Interviewer: How does a nanobody grip a site where charged side chains and exposed backbone lie beside greasy patches? The target is thymidylate kinase: MTDQAARGAFIVFEGIDGSGKSTQARLLGARLGDAGVPVHQTAEPTNGPVGTLIRNGFNRRVDLDDRVIASLFVADRLDHITNAHDGMLGIVERGTTVVCDRYHLSSQAYQASDVGGDWIASSNSISTSLMLPDLTVYLDVSPEVALERLASGRTTTDRFEVDERLRAARAGYAEAIERADEVVVTIDADRSSDELADEVWREVSSRLDLGSLARPRG

The starting binder is: EVQLVESGGGLVQPGGSLRLSCAASGRTFDIAFTAWFRQAPGQEREFVAGIRLSNGMPLYADSVRGRFTNSRDNSKNTLYLQMNSLRAEDTAVYYCAAAKYDDFFFYGPYFYPNYWGQGTLVTVSS

Backbone model:
């Protein structure tokens, strides 16, 4: 009789900048670990060579067309899944839950205007066929709150540009979620980090059977 | 309310090394990113190195890549900057900084921390 370890879950956090997604991903990972769930925390763009090239494009070390950047996200994501050294698929197959900060819906939200949503879906189809999230947690923050969270030290001109980008990205997420094939839970992110963390925990623990979470000792 | 306290600055010869420390205290559980900035006399403050806490990703300015190493001790809420092969151009006041929210599209030149330390002076001179 073969006793095969259950595979881990794939949990993704999505949201516009200022939503708190990175903090909430980290807090969820810590809470799962405290509950005895093996956890791997990660993010996109990755620390890998493709993720580094994406960041060089944003930091203007390399002059890259926006459509090239969109294509690099596809490549970085596929490497993130399949990398023999530390790829997410192998981690999940060994029974470790992956908590990932951003995934394919980020490409839809931020880059559909550059390359088209159909192209993003088609180009990411290999990645989503290999790893579709068991749950995507979308942290829906109002642009006003996001801007206040991000605005410390920014000039008035920078704030206007940031506001425009936040609104466009939020609209992009609304469209992306409407067409998503995965389960997406939307959480009101206009709240404190503590309140968000508790709601995230409730949604994750109620929707996913993570073994240790469902098996108290009593 | 996060408090950041830097230490480890001083006078060092070109080619030498220093290690800066930054102790964080207060309400730190929701910090997303920690960083070092520096400000040379007569210049604007610039990003030096950072760590995204969700995946431990280190980030470096081009001017320090390969010479400086940024790290964090999670158990002590302490950020470190190991500075090797120091040059006269590295002379500056170095600030520890932290942010509650990272910003994928605003990373690098547009990163704006919520919290700042008071700074520690590093002088590289013969």
């Amino acid at each position: 009789m073969t006793d095969q370890a259950a595979r881990g879950a794939f949990i993704v956090f999505e949201g516009i900048d200022g939503s708190g997604k990175s903090t909430q991903a980290r807090l969820l990972g810590a809470r799962l670990g405290d509950a005895g769930v093996p956890v791997h925390q990660t993010a996109e763009p990755t620390n890998g060579p493709v993720g580094t090239l994406i960041r060089n494009g944003f930091n203007r070390r390399v002059d890259l067309d926006d459509r090239v950047i969109a294509s690099l996200f596809v490549a970085d994501r596929l490497d993130h899944i399949t990398n023999a050294h530390d790829g997410m698929l192998g981690i999940v197959e060994r029974g470790t839950t992956v908590v990932c900060d951003r995934y394919h819906l980020s490409s839809q939200a931020y880059q559909a205007s550059d390359v088209g949503g159909d192209w993003i879906a088609s180009s990411n189809s290999i990645s989503t066929s290999l790893m579709l999230p068991d749950l995507t947690v979308y942290l829906d923050v109002s642009p006003e709150v996001a801007l206040e969270r991000l605005a410390s030290g920014r000039t008035t001109t920078d704030r206007f540009e940031v506001d425009e980008r936040l609104r466009a990205a939020r609209a992009g997420y609304a469209e992306a979620i409407e067409r998503a094939d995965e389960v997406v839970v939307t959480i009101d992110a206009d709240r404190s980090s503590d309140e968000l963390a508790d709601e995230v925990w409730r949604e994750v623990s109620s929707r996913l059977d993570l073994g240790s979470l469902a098996r108290p000792r009593g | 309310e996060v408090q950041l306290v830097e230490s480890g600055g001083g006078l060092v010869q070109p080619g030498g090394s220093l290690r800066l420390s930054c102790a964080a205290s207060g309400r730190t559980f929701d910090i997303a990113f920690t960083a070092w900035f520096r400000q040379a006399p007569g210049q604007e403050r610039e990003f030096v190195a950072g760590i995204r806490l969700s995946n431990g990703m280190p980030l470096y300015a081009d001017s320090v890549r390969g010479r400086f190493t940024n790290s964090r001790d999670n158990s002590k809420n302490t950020l470190y900057l190991q500075m090797n092969s120091l040059r006269a151009e590295d002379t500056a006041v170095y600030y520890c900084a932290a942010a509650k929210y990272d910003d994928f599209f605003f990373y690098g030149p547009y990163f704006y921390p919520n919290y700042w330390g008071q700074g520690t002076l590093v002088t590289v001179s013969s």

Designer: It must pair up polar groups while covering nonpolar surface. These structures and binding effects are model predictions, so experiments might disagree. Numbering is sequential along each chain.

Interviewer: Binder D30 hydrogen-bonds to target T23 and S193, and binder F104 lies against target F58 and F73. What about D30E with F104Y?

Designer: Both are predicted to be tolerated, and the template, our best design so far, stays. The tyrosine hydrogen-bonds to target Q111, perhaps offsetting the lost S193 bond.

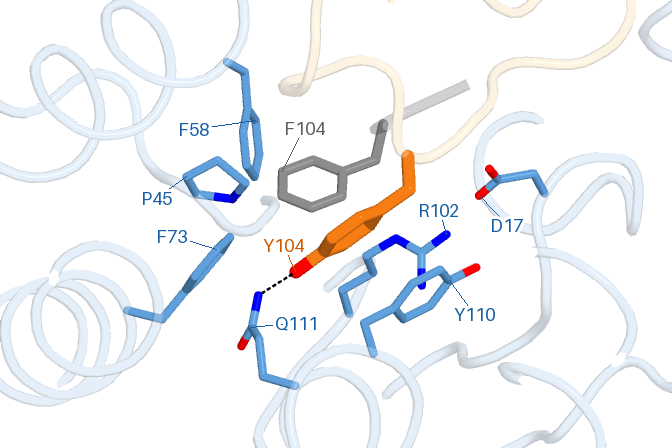
F104Y near target F58, F73 and Q111, with the old side chain gray, the new orange and target residues blue. These views use one predicted model apiece and draw its polar contacts as dashes; only those that persist from model to model count as bonds in the text.

Interviewer: And L53A, Y101W and F104V? Binder L53 grazes target R26, while binder Y101 covers target G18 and G20 and hydrogen-bonds to R149.

Designer: That candidate is a poorer predicted binder. Tryptophan loses the R149 bond and valine makes no steady contact; either could be responsible.

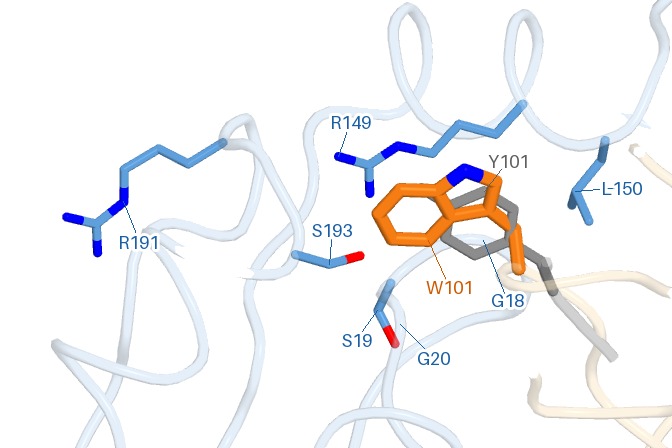
Y101W near target G18, G20 and R149.

Interviewer: Binder P109 has no steady partner. What does P109E do?

Designer: It is predicted to strengthen binding and enters the template. The glutamate forms a salt bridge with target R55, the likely reason, though neighboring contacts also shift.

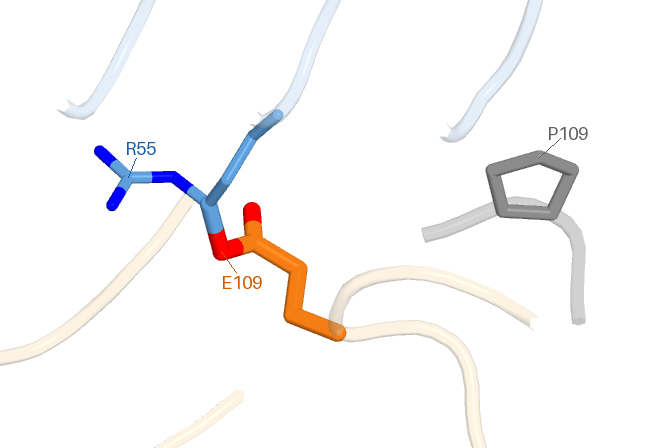
P109E near target R55, with the old binder overlaid on the new pose.

Interviewer: What about D103E and F106L? The aspartate pairs with target R154, and the phenylalanine touches target D17, R165 and L166.

Designer: Predicted binding hardly changes, so the template stays. Both replacements keep those partners, probably because they preserve charge and nonpolar character respectively.

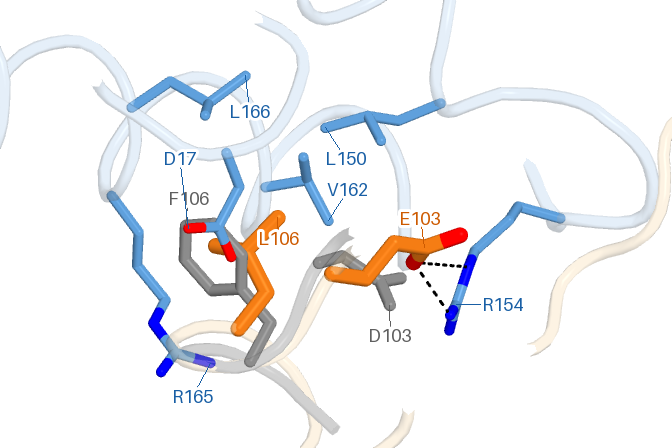
F106L and D103E near target D17, R154 and R165.

Interviewer: Take S54A, N55L and K100H. The serine hydrogen-bonds to target D101, the asparagine touches target T42, and the lysine brushes target T23.

Designer: The modelled interaction gets weaker. Alanine cannot make that hydrogen bond, and binder E109 loses its salt bridge; both may matter.

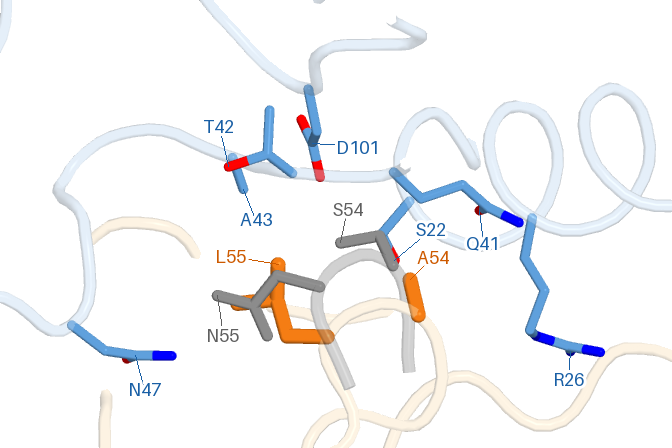
S54A and N55L near target S22, T42 and D101.

Interviewer: And D30N, Y101Q and Y110E? The first two original residues bond to target S193 and R149 respectively; binder Y110 scarcely reaches target N59.

Designer: This is a far poorer predicted binder. No reliable pose emerges, so contacts cannot explain it.

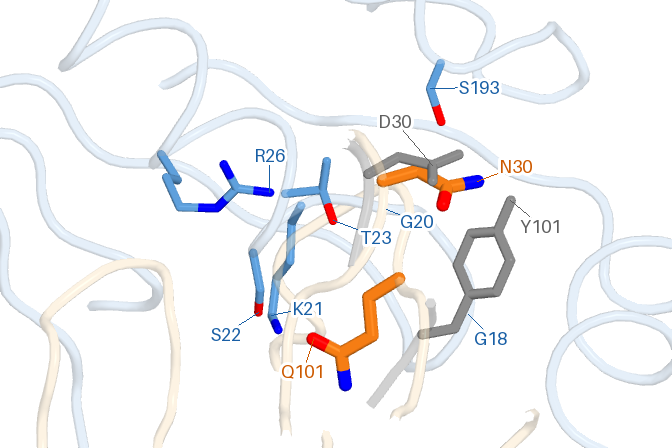
Y101Q and D30N overlaid on the earlier pose, near target G18, T23 and S193.

Interviewer: How about F29D, N55Y and Y107H? Those positions touch, in order, target L27 and D194, target T42, and target R154 and V162.

Designer: Together they are predicted to weaken binding. The new tyrosine reaches more surface, but aspartate gives up L27 and probably repels D194.

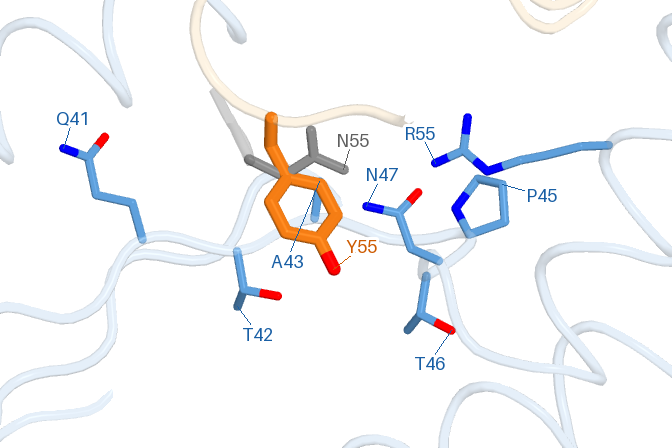
N55Y near target T42, A43 and N47.

Interviewer: Consider Y101H, F105L and F106L. Binder Y101 bonds to target R149, binder F105 nestles among target F58, F73 and Y110, and binder F106 meets target L166.

Designer: The combination is predicted to be severely damaging, and its pose is uncertain. Since F106L appears in a tolerated candidate, suspicion falls on the other substitutions.

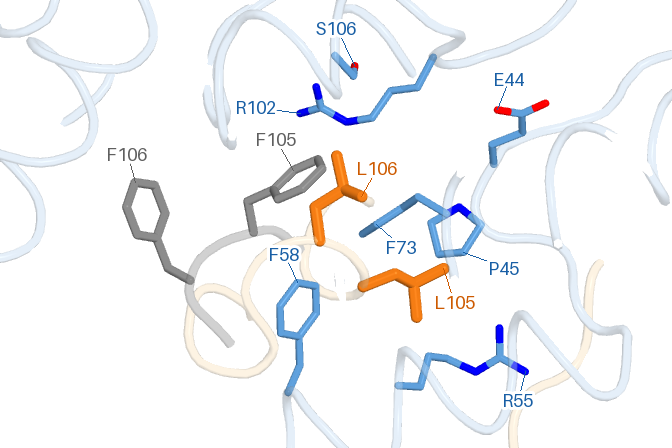
F106L and F105L overlaid on the earlier pose, near target F58, F73 and R102.

Interviewer: What of F29Y and N55I, at the positions touching target L27 and T42?

Designer: The modelled interaction is about as strong, and the template stands. Tyrosine trades L27 contact for a hydrogen bond to target D194, and isoleucine adds target A43. Hydrogen bonds lost elsewhere may cancel any gain.

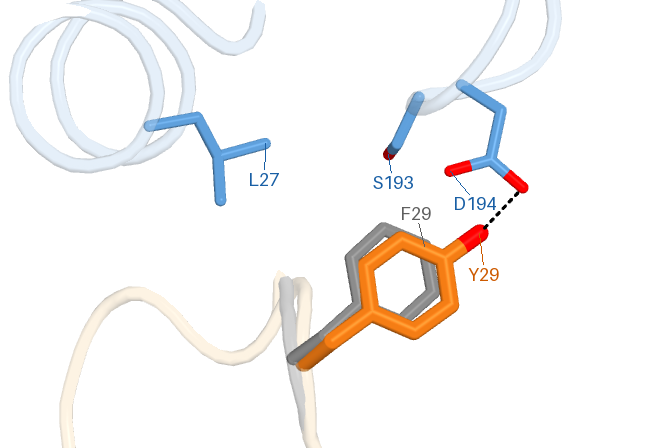
F29Y near target L27, S193 and D194.

Interviewer: And S54L with Y112R? The serine contacts target S22 and D101; the tyrosine rests on target R154.

Designer: This candidate is predicted to bind more tightly and becomes the template. Leucine fits against target A25, R26, Q41 and D101, with a backbone hydrogen bond to Q41. Arginine sits near the similarly charged R154, so leucine seems the likelier contributor, though neither is tested alone.

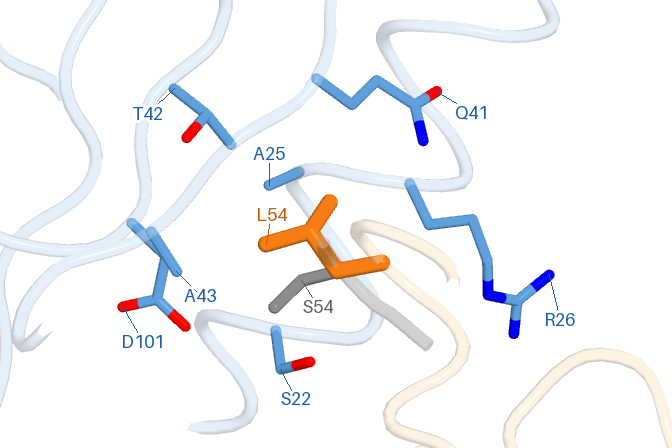
S54L near target A25, R26 and Q41.

Interviewer: From there, what about L54H, F106Q and R112Q? Besides the contacts just described, binder F106 touches target Y110 and bonds through backbone to target R165.

Designer: The modelled interaction gets much weaker. Histidine keeps most of leucine's neighbors and binder Q112 finds target S152 and G153, but binder Q106 nearly disengages. Losing nonpolar packing is a plausible cause.

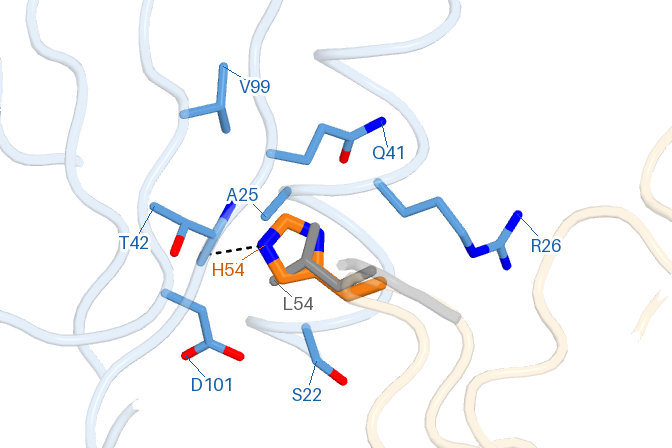
L54H near target A25, Q41 and T42.

Interviewer: And F106Y alone, changing that ring beside target Y110?

Designer: It is predicted to be tolerated, leaving the template as it is. The ring now lies against target F58, apparently exchanging one aromatic partner for another.

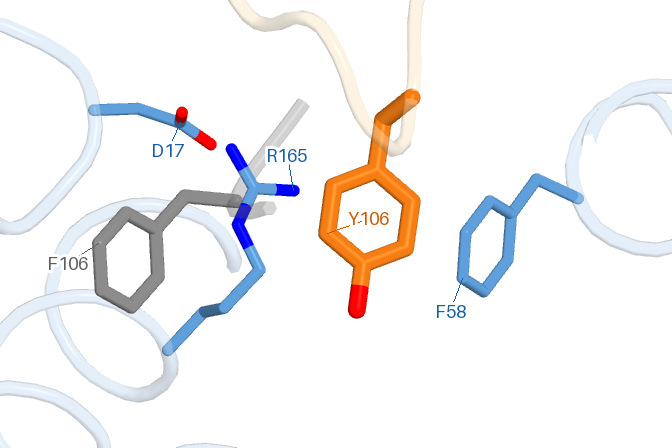
F106Y near target D17, F58 and R165, with the old binder overlaid on the new pose.

Interviewer: What about D30E, P58T and A99G? The aspartate has a backbone hydrogen bond to target T23; the others lack steady contacts.

Designer: This is a better predicted binder, and all three are carried forward. Glutamate adds contact with target S193, while threonine and glycine remain unengaged. Contacts explain little here, and D30E also appears in a neutral candidate, so altered loop shape may contribute.

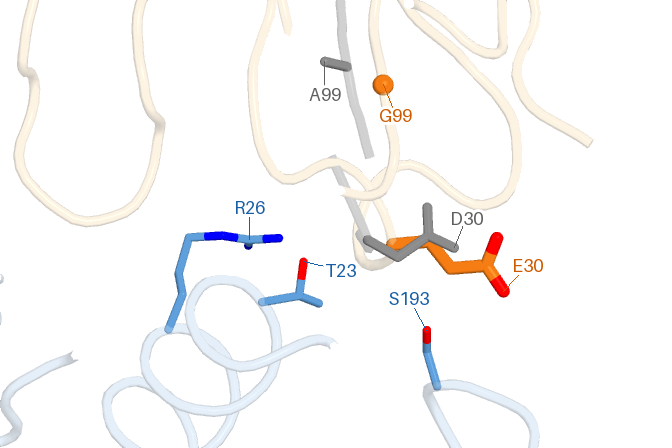
D30E and A99G, shown with target T23, R26 and S193.

Interviewer: Take F29L, Y101V and F105I. Those rings lie, respectively, on target L27, on target G18 and G20, and on target F73 and Y110.

Designer: The candidate is predicted to bind more weakly. All those contacts disappear, suggesting that smaller aliphatic side chains cannot span the same surfaces.

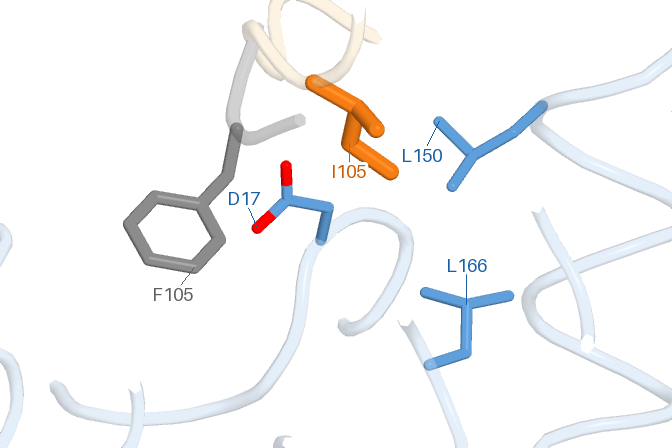
F105I near target D17, L150 and L166, with the old binder overlaid on the new pose.

Interviewer: And L53V, L54E and F106K? Both leucines touch target R26, and the phenylalanine meets target F58 and Y110.

Designer: They are predicted to weaken binding greatly. With no dependable pose, the cost of burying new charges is only a guess.

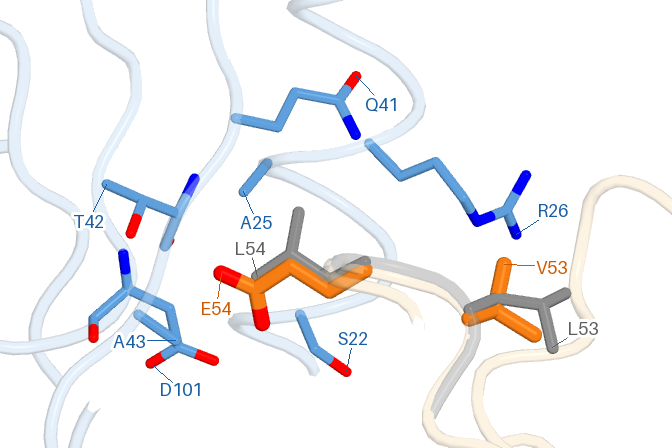
L54E and L53V overlaid on the earlier pose, near target R26, Q41 and D101.

Interviewer: What about Y101L with G108P? The tyrosine still bonds to target R149; the glycine skims target F58 and N59.

Designer: The pair is predicted to be very damaging. Leucine loses that bond and contact with target G20, and binder F106 loses its bond to target R165. Proline may also strain the loop.

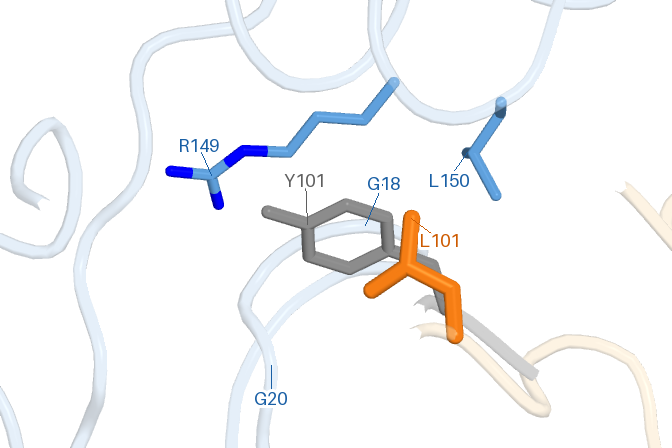
Y101L near target G18, G20 and R149.

Interviewer: And L54D with Y107V? The leucine fills the patch around target A25 and Q41; the tyrosine touches target D17 and V162.

Designer: That is a much poorer predicted binder. Aspartate abandons most of the patch and probably repels target D101, while valine loses both of the tyrosine's partners.

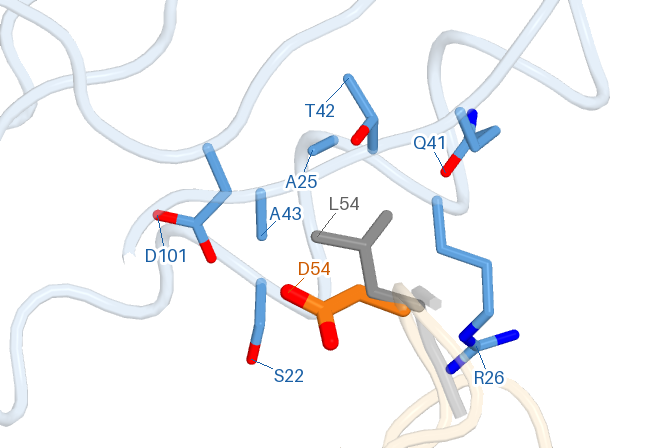
L54D near target S22, Q41 and D101.

Interviewer: Which design comes out best overall?

Designer: The one carrying D30E, S54L, P58T, A99G, P109E and Y112R. It is a far better predicted binder than the start, with a confidently modelled interface: EVQLVESGGGLVQPGGSLRLSCAASGRTFEIAFTAWFRQAPGQEREFVAGIRLLNGMTLYADSVRGRFTNSRDNSKNTLYLQMNSLRAEDTAVYYCAAGKYDDFFFYGEYFRPNYWGQGTLVTVSS

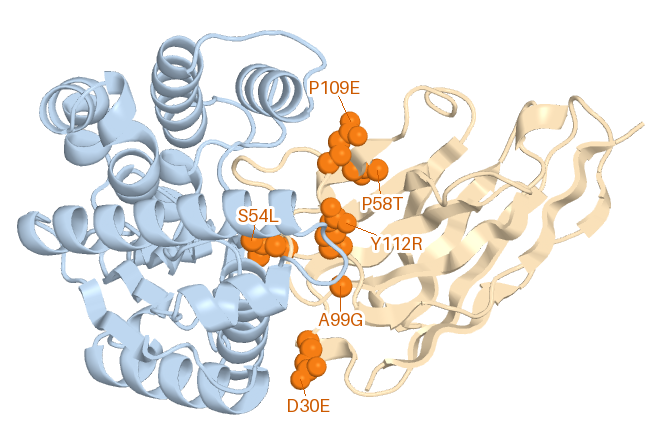
The final complex, with the target pale blue, the binder pale orange and side chains that differ from the start as orange spheres.

Interviewer: So what does this target want from a binder?

Designer: The predictions favor aromatic rings in CDR3: binder Y101 against target G18, G20 and R149, binder F105 and F106 among target F58, F73 and Y110, and binder Y107 on target V162. Every candidate replacing Y101 or F105 fares worse, though always with other substitutions. Binder position 106 can accept leucine or tyrosine.

Elsewhere on the binder, they favor a ring at 29 and leucine at 54. Glutamate at 109 is the only substitution predicted to be advantageous by itself, although its salt bridge to target R55 is absent from the final model. They argue against acids at binder 29 and 54, which face target D194 and D101, and, more tentatively, against glutamine or lysine at binder 106 and proline at 108.